# Minibinder variants against the XerC core-binding domain

The target is the core-binding domain of tyrosine recombinase XerC from Escherichia coli O6:H1.

Target sequence: TDLHTDVERYLRYLSVERQLSPITLLNYQRQLEAIINFASENGLQSWQQCDVTMVRNFAVRSRRKGLGAASLALRLSALRSFFDWLV

Starting binder: MTESERDFARDLSDFGAEYSGDPELERKLAEILRNLDRDPELQLDRLEDLADEVAARAADRGSPELRAFASLIRLAVTVFRRQRALARAQ

Backbone model:
Amino acid sequence: TDLHTDVERYLRYLSVERQLSPITLLNYQRQLEAIINFASENGLQSWQQCDVTMVRNFAVRSRRKGLGAASLALRLSALRSFFDWLV
Amino acid sequence: MTESERDFARDLSDFGAEYSGDPELERKLAEILRNLDRDPELQLDRLEDLADEVAARAADRGSPELRAFASLIRLAVTVFRRQRALARAQ
């Protein structure tokens, strides 16, 4: 039920089913931890409560915090893959 | 279309203007967004096609800016589809 549970399941899925490299998994974990922290700061209890407004705000905040284009692309891609898996 | 979806579309357009540098891509995006309320299924498919086109150009040019733009378009499609799926489940 908490935000970490779904992320842990997703990372296990990527490791076991998709067999992504440890480096790729670590990068994904870092990006997902960033959105967990953002979601927690905004009072989210579950990913079902996550709407387009929060995703938009996270994307805008990441860009404004000065992430270079390559890092932003990775973060957005990791986030998209996670939400695709949740559906 | 909700206010949140309109705001995201506006941010997507702003991102495209900043990162693409290609007026043709900007015009294609603007046309899709203009029609999003009228035929969301078709326009989301078109957004996905546009993201593929932008990603291909990013690879061709080695442009991390275009990669970020493509990633944002794809994220927007995923989020819009998720919102629509959740609405149907209720």

All structures and effects described here are computed predictions, not measurements, and real binding may differ.

## Step 1: E65→F, L75→D

With E65→F and L75→D, the binder comes out far behind in the prediction. Originally, E65 touches target A69 and L75 sits against target V55, L79 and R80. The variant cannot be placed reliably, plausibly because aspartate brings charge into a largely hydrophobic patch.

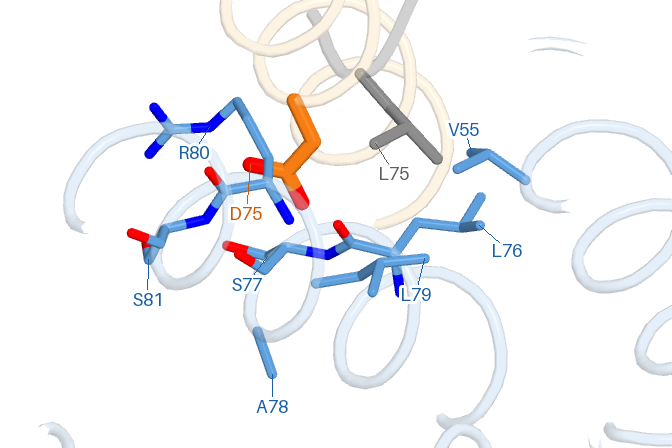
L75→D overlaid on the parent's pose, with the old side chain gray, the new one orange and target residues, including V55, L79 and R80, blue. Here and below, any dashes link polar atoms that lie close in one sampled model; only those that persist from model to model count as bonds in the text.

## Step 2: T78→D, Q83→Y

T78→D with Q83→Y is expected to give a weaker binder. T78 touches target F83 and hydrogen-bonds to target D84. Aspartate instead pairs with target R80, but lies near D84, where repulsion may offset that gain. Binder position 83 shifts from target D51 to V52, and two hydrogen bonds to the target backbone disappear elsewhere.

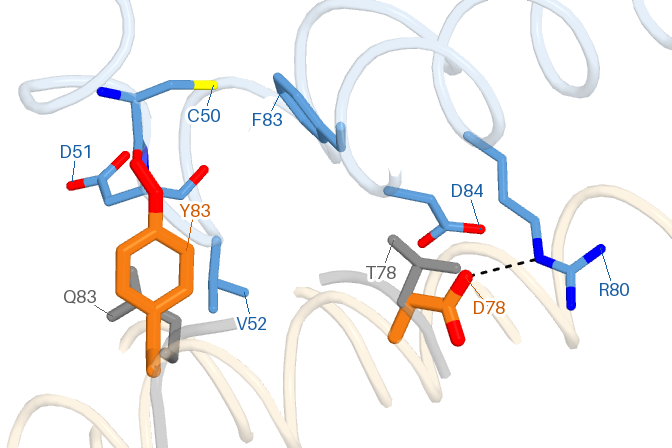
T78→D and Q83→Y with target D51, V52, R80, F83 and D84.

## Step 3: E5→F, L75→R, V79→L

The replacements E5→F, L75→R and V79→L leave the design far behind in the prediction. No dependable complex emerges. In the parent sequence, E5 only grazes the target, while L75 and V79 share target V55. Burying a charge at binder position 75 is again a likely cause.

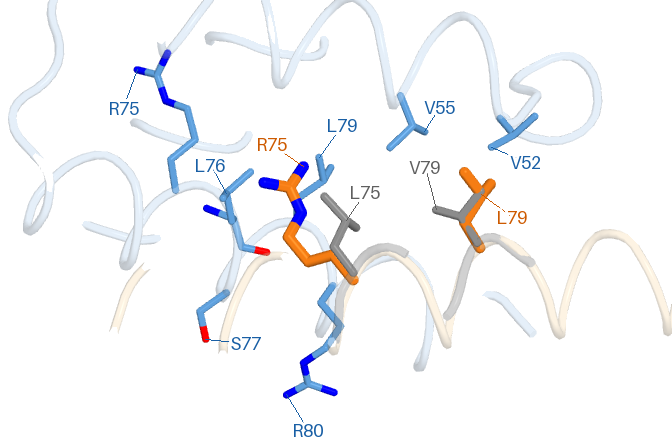
L75→R and V79→L overlaid on the parent's pose, near target V52, V55 and L79.

## Step 4: D37→G, R67→Q

The variant with D37→G and R67→Q is expected to be a much stronger binder and becomes the parent sequence. Binder position 37 has no lasting target contact, and position 67 touches target A73 before and after. Binder D11 gains a hydrogen bond to the backbone of target T53, but polar links to target R63 and D84 vanish. These contacts do not explain so large a gain.

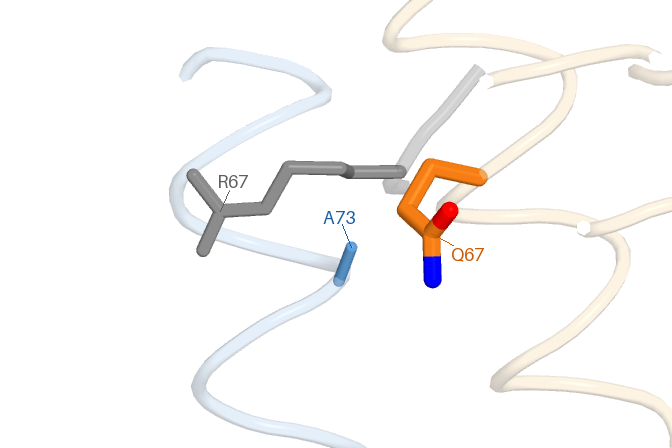
R67→Q beside target A73.

## Step 5: F15→Q, P64→L, S71→F

Together, F15→Q, P64→L and S71→F come out behind in the prediction. Binder position 15 stays against target R56, while position 64 loses target A69. Phenylalanine at 71 gives up serine's contact with target L76 and its hydrogen bond to the backbone of target A73, suggesting that the ring is too bulky here.

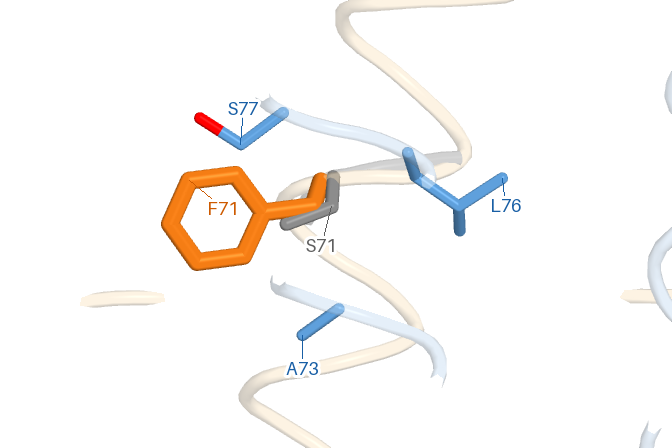
S71→F with target A73, L76 and S77.

## Step 6: E48→Q, S71→D

A much weaker binder is expected from E48→Q and S71→D. Binder position 48 makes no steady contact either way. Aspartate at 71 keeps target L76 but loses A73, and binder D11 loses its hydrogen bonds to target T53. Stripping water from a carboxylate beside nonpolar residues is probably costly.

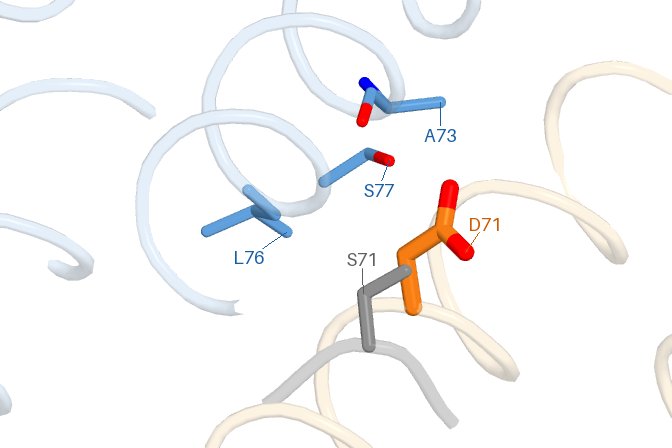
S71→D with target A73, L76 and S77.

## Step 7: Y19→F, A68→V

Y19→F and A68→V leave the prediction about level, and neither is kept. Valine settles against target A69, L72 and A73, which alanine only brushes. However, binder position 19 leaves target L72 and binder S71 loses target A73, so gains and losses may cancel.

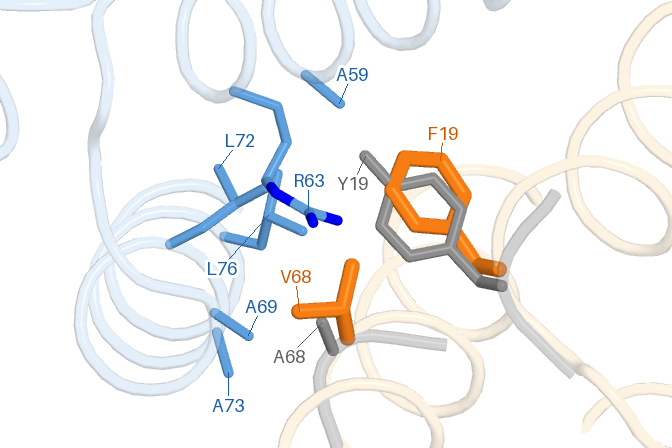
A68→V and Y19→F with target R63, A69, L72 and A73.

## Step 8: N35→D, S71→E, A76→E

The design carrying N35→D, S71→E and A76→E comes out behind in the prediction. Binder position 35 stays off the interface. Glutamate at 71 reaches target S77 but loses the backbone hydrogen bond, while glutamate at 76 loosens alanine's contact with target V52. Both put charge beside nonpolar surface, which may explain the decline.

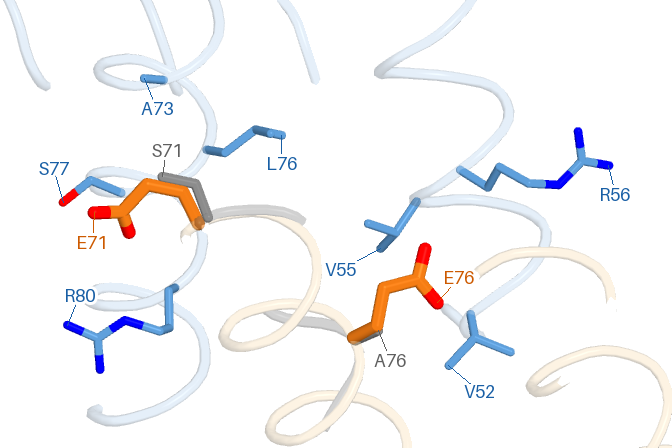
S71→E and A76→E with target V52, A73, L76 and S77.

## Step 9: D60→E, S71→A, R82→I

With D60→E, S71→A and R82→I, the design comes out ahead in the prediction and becomes the parent sequence. Binder position 60 has no steady target contact. Alanine at 71 retains target A73 and L76 without serine's hydrogen bond. Isoleucine at 82 gives up a hydrogen bond to the backbone of target W47 and rests on target F83 and V87, while binder Q83 gains backbone hydrogen bonds to target Q48 and C50. A better nonpolar fit may contribute, though no replacement is tested alone.

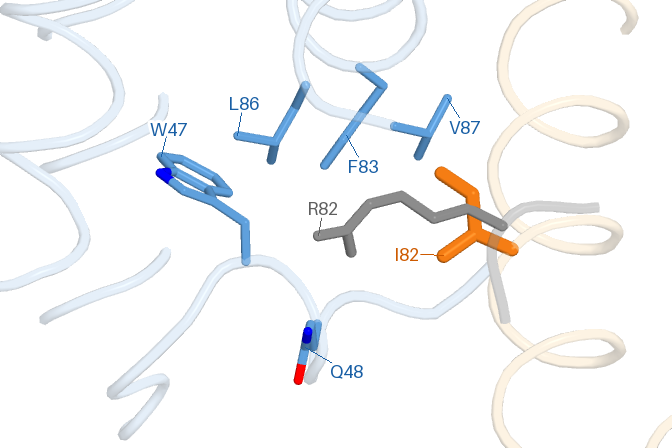
R82→I with target W47, Q48, F83 and V87.

## Step 10: L72→F, R74→P, L75→F

Predicted binding is little changed by L72→F, R74→P and L75→F, so the parent sequence stays. Binder F72 adds target V55 and R56, and F75 keeps all of leucine's partners. Proline removes a like-charge pairing with target R80 but also most of that contact, and it may strain the helix.

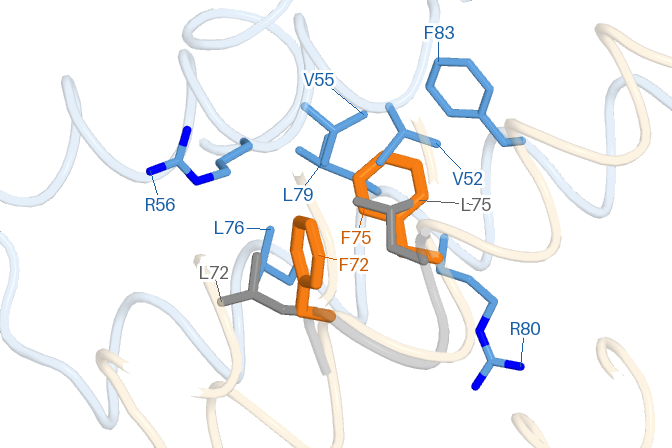
L72→F and L75→F with target V55, R56, L76, L79 and F83.

## Step 11: Y19→E, Q67→I, L86→Q

Y19→E, Q67→I and L86→Q are expected to make a weaker binder. Binder E19 gains a salt bridge with target R63, but isoleucine at 67 loses glutamine's contact with target A70. Binder position 86 still touches target Q48, although binder Q83 loses its hydrogen bond there. The losses apparently outweigh the new bridge.

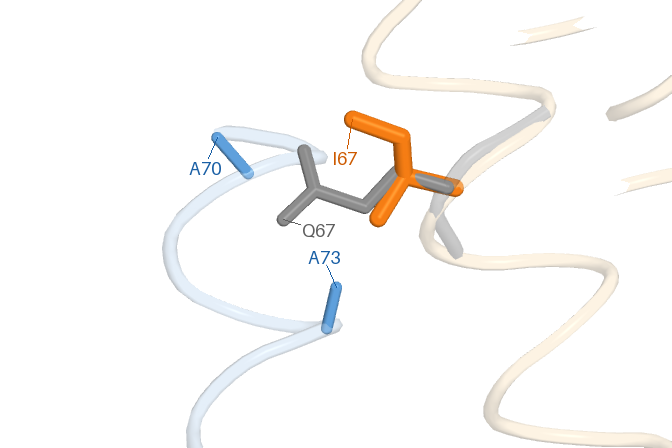
Q67→I beside target A70 and A73.

## Step 12: G21→D, Q67→E, A71→S

The prediction puts G21→D, Q67→E and A71→S behind the parent sequence. Binder position 21 lies in a loop without steady target contact. Glutamate at 67 loses target A70, and serine at 71 touches target A73 and L76 as alanine does. Its earlier hydrogen bond does not return, so an unpaired hydroxyl may add to the cost.

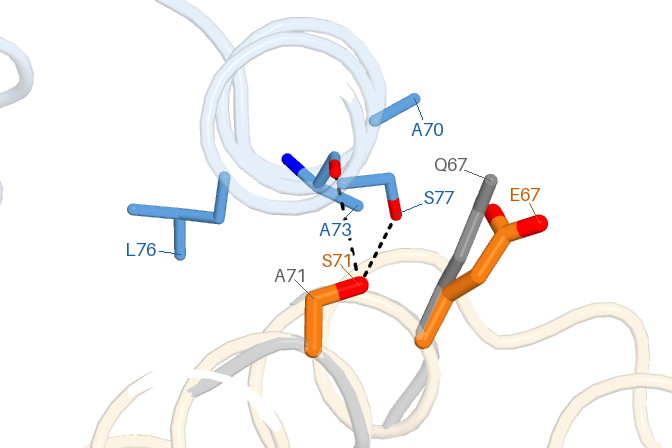
Q67→E and A71→S with target A70, A73 and L76.

## Step 13: E48→I, A68→E

Combining E48→I with A68→E is expected to yield a weaker binder. Binder position 48 only skims target R80 in either form. Glutamate at 68 keeps target A69 and adds both target L72 and a salt bridge with target R63. The contacts leave this decline unexplained.

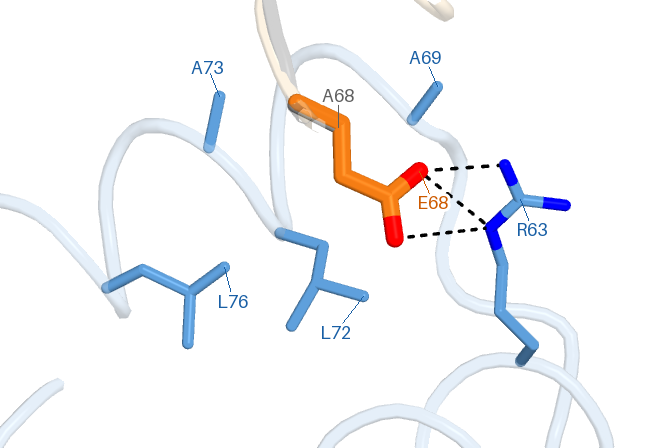
A68→E with target R63, A69 and L72.

## Step 14: D11→R, Q67→R, F69→L

D11→R, Q67→R and F69→L finish about even with the parent sequence in the prediction and are not carried forward. Arginine at 11 loses aspartate's hydrogen bonds to target T53 and salt bridge with target R56, yet lies against both. Binder R67 loses target A70, and position 69 remains off the interface. A new bridge from binder E18 to target R56 may compensate.

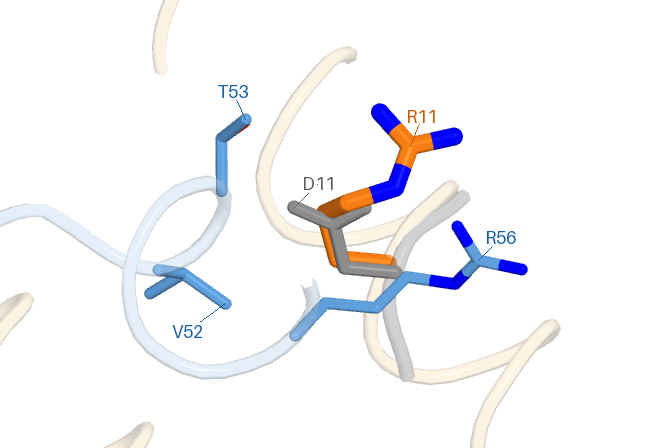
D11→R with target V52, T53 and R56.

## Step 15: F8→Y, A71→G, R74→K

After F8→Y, A71→G and R74→K, the design falls far behind in the prediction. Tyrosine keeps target V52 and adds R56, and lysine stays on target R80. Glycine loses target A73 and most contact with L76, while binder D11 loses its hydrogen bonds to target T53. Those losses and glycine's poor helix propensity could all contribute.

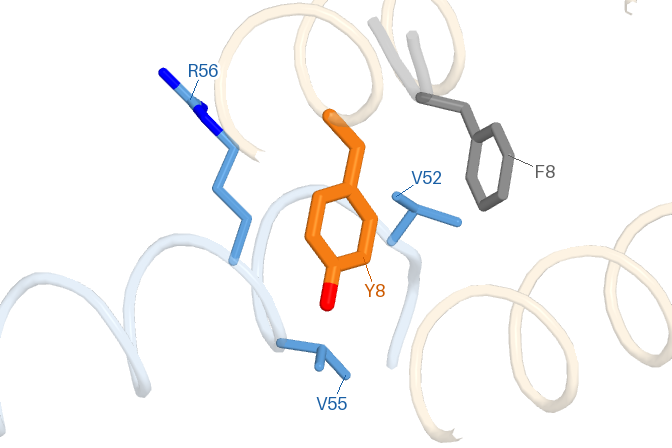
F8→Y near target V52, V55 and R56, with the parent overlaid on the new pose.

## Step 16: D11→Q, V79→Y

The variant with D11→Q and V79→Y is expected to be a much weaker binder. Glutamine loses aspartate's links to target V52, T53 and R56. Valine at 79 nestles among target C50, D51, V52 and F83, whereas tyrosine keeps only V52. The binder shifts on the target, perhaps because the ring does not fit.

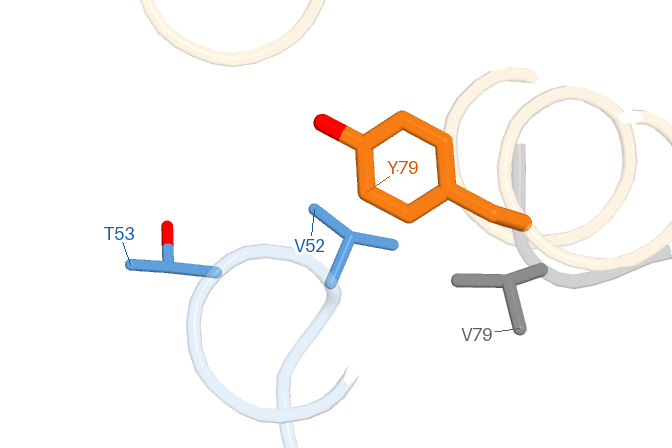
V79→Y near target V52 and T53, with the parent overlaid on the new pose.

## The resulting design

The best design comes from step 9 and carries D37→G, D60→E, R67→Q, S71→A and R82→I. It is expected to be a much stronger binder than the start, with a confidently modelled interface.

Final sequence: MTESERDFARDLSDFGAEYSGDPELERKLAEILRNLGRDPELQLDRLEDLADEVAARAAERGSPELQAFAALIRLAVTVFRIQRALARAQ

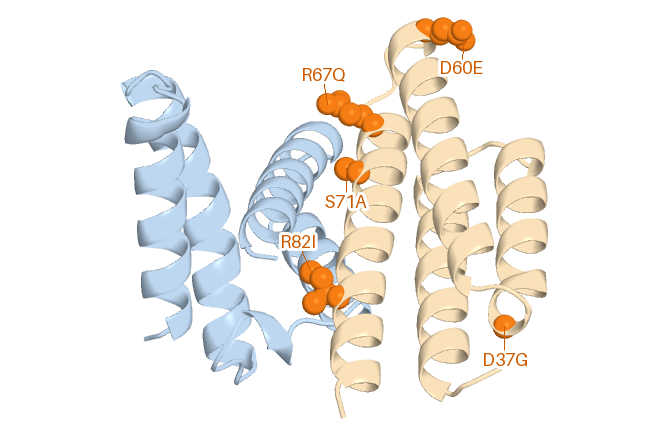
The final complex, with the target pale blue, the binder pale orange and side chains that differ from the start as orange spheres.

## What the predictions favor

The predictions favor a nonpolar face on the binder's fourth helix. Position 75 suits leucine or phenylalanine against target V55, L76, L79 and F83. Further along the binder, compact V79 and I82 also meet target F83, and Q83 hydrogen-bonds to the target backbone. Alanine appears best at binder position 71, against target A73 and L76. Binder Q67 reaches target A70, though arginine there is tolerated in one combination.

On the binder's first helix, F8 covers target V52, while D11, D14 and F15 surround target R56. Acidic partners for that arginine seem useful, although their placement may vary.

Designs fare worse in the predictions with charge at binder position 75, acidic or bulky residues or glycine at 71, acids at 67, 68, 76 or 78, or larger side chains at 79. Each preference is inferred from replacements made in combination.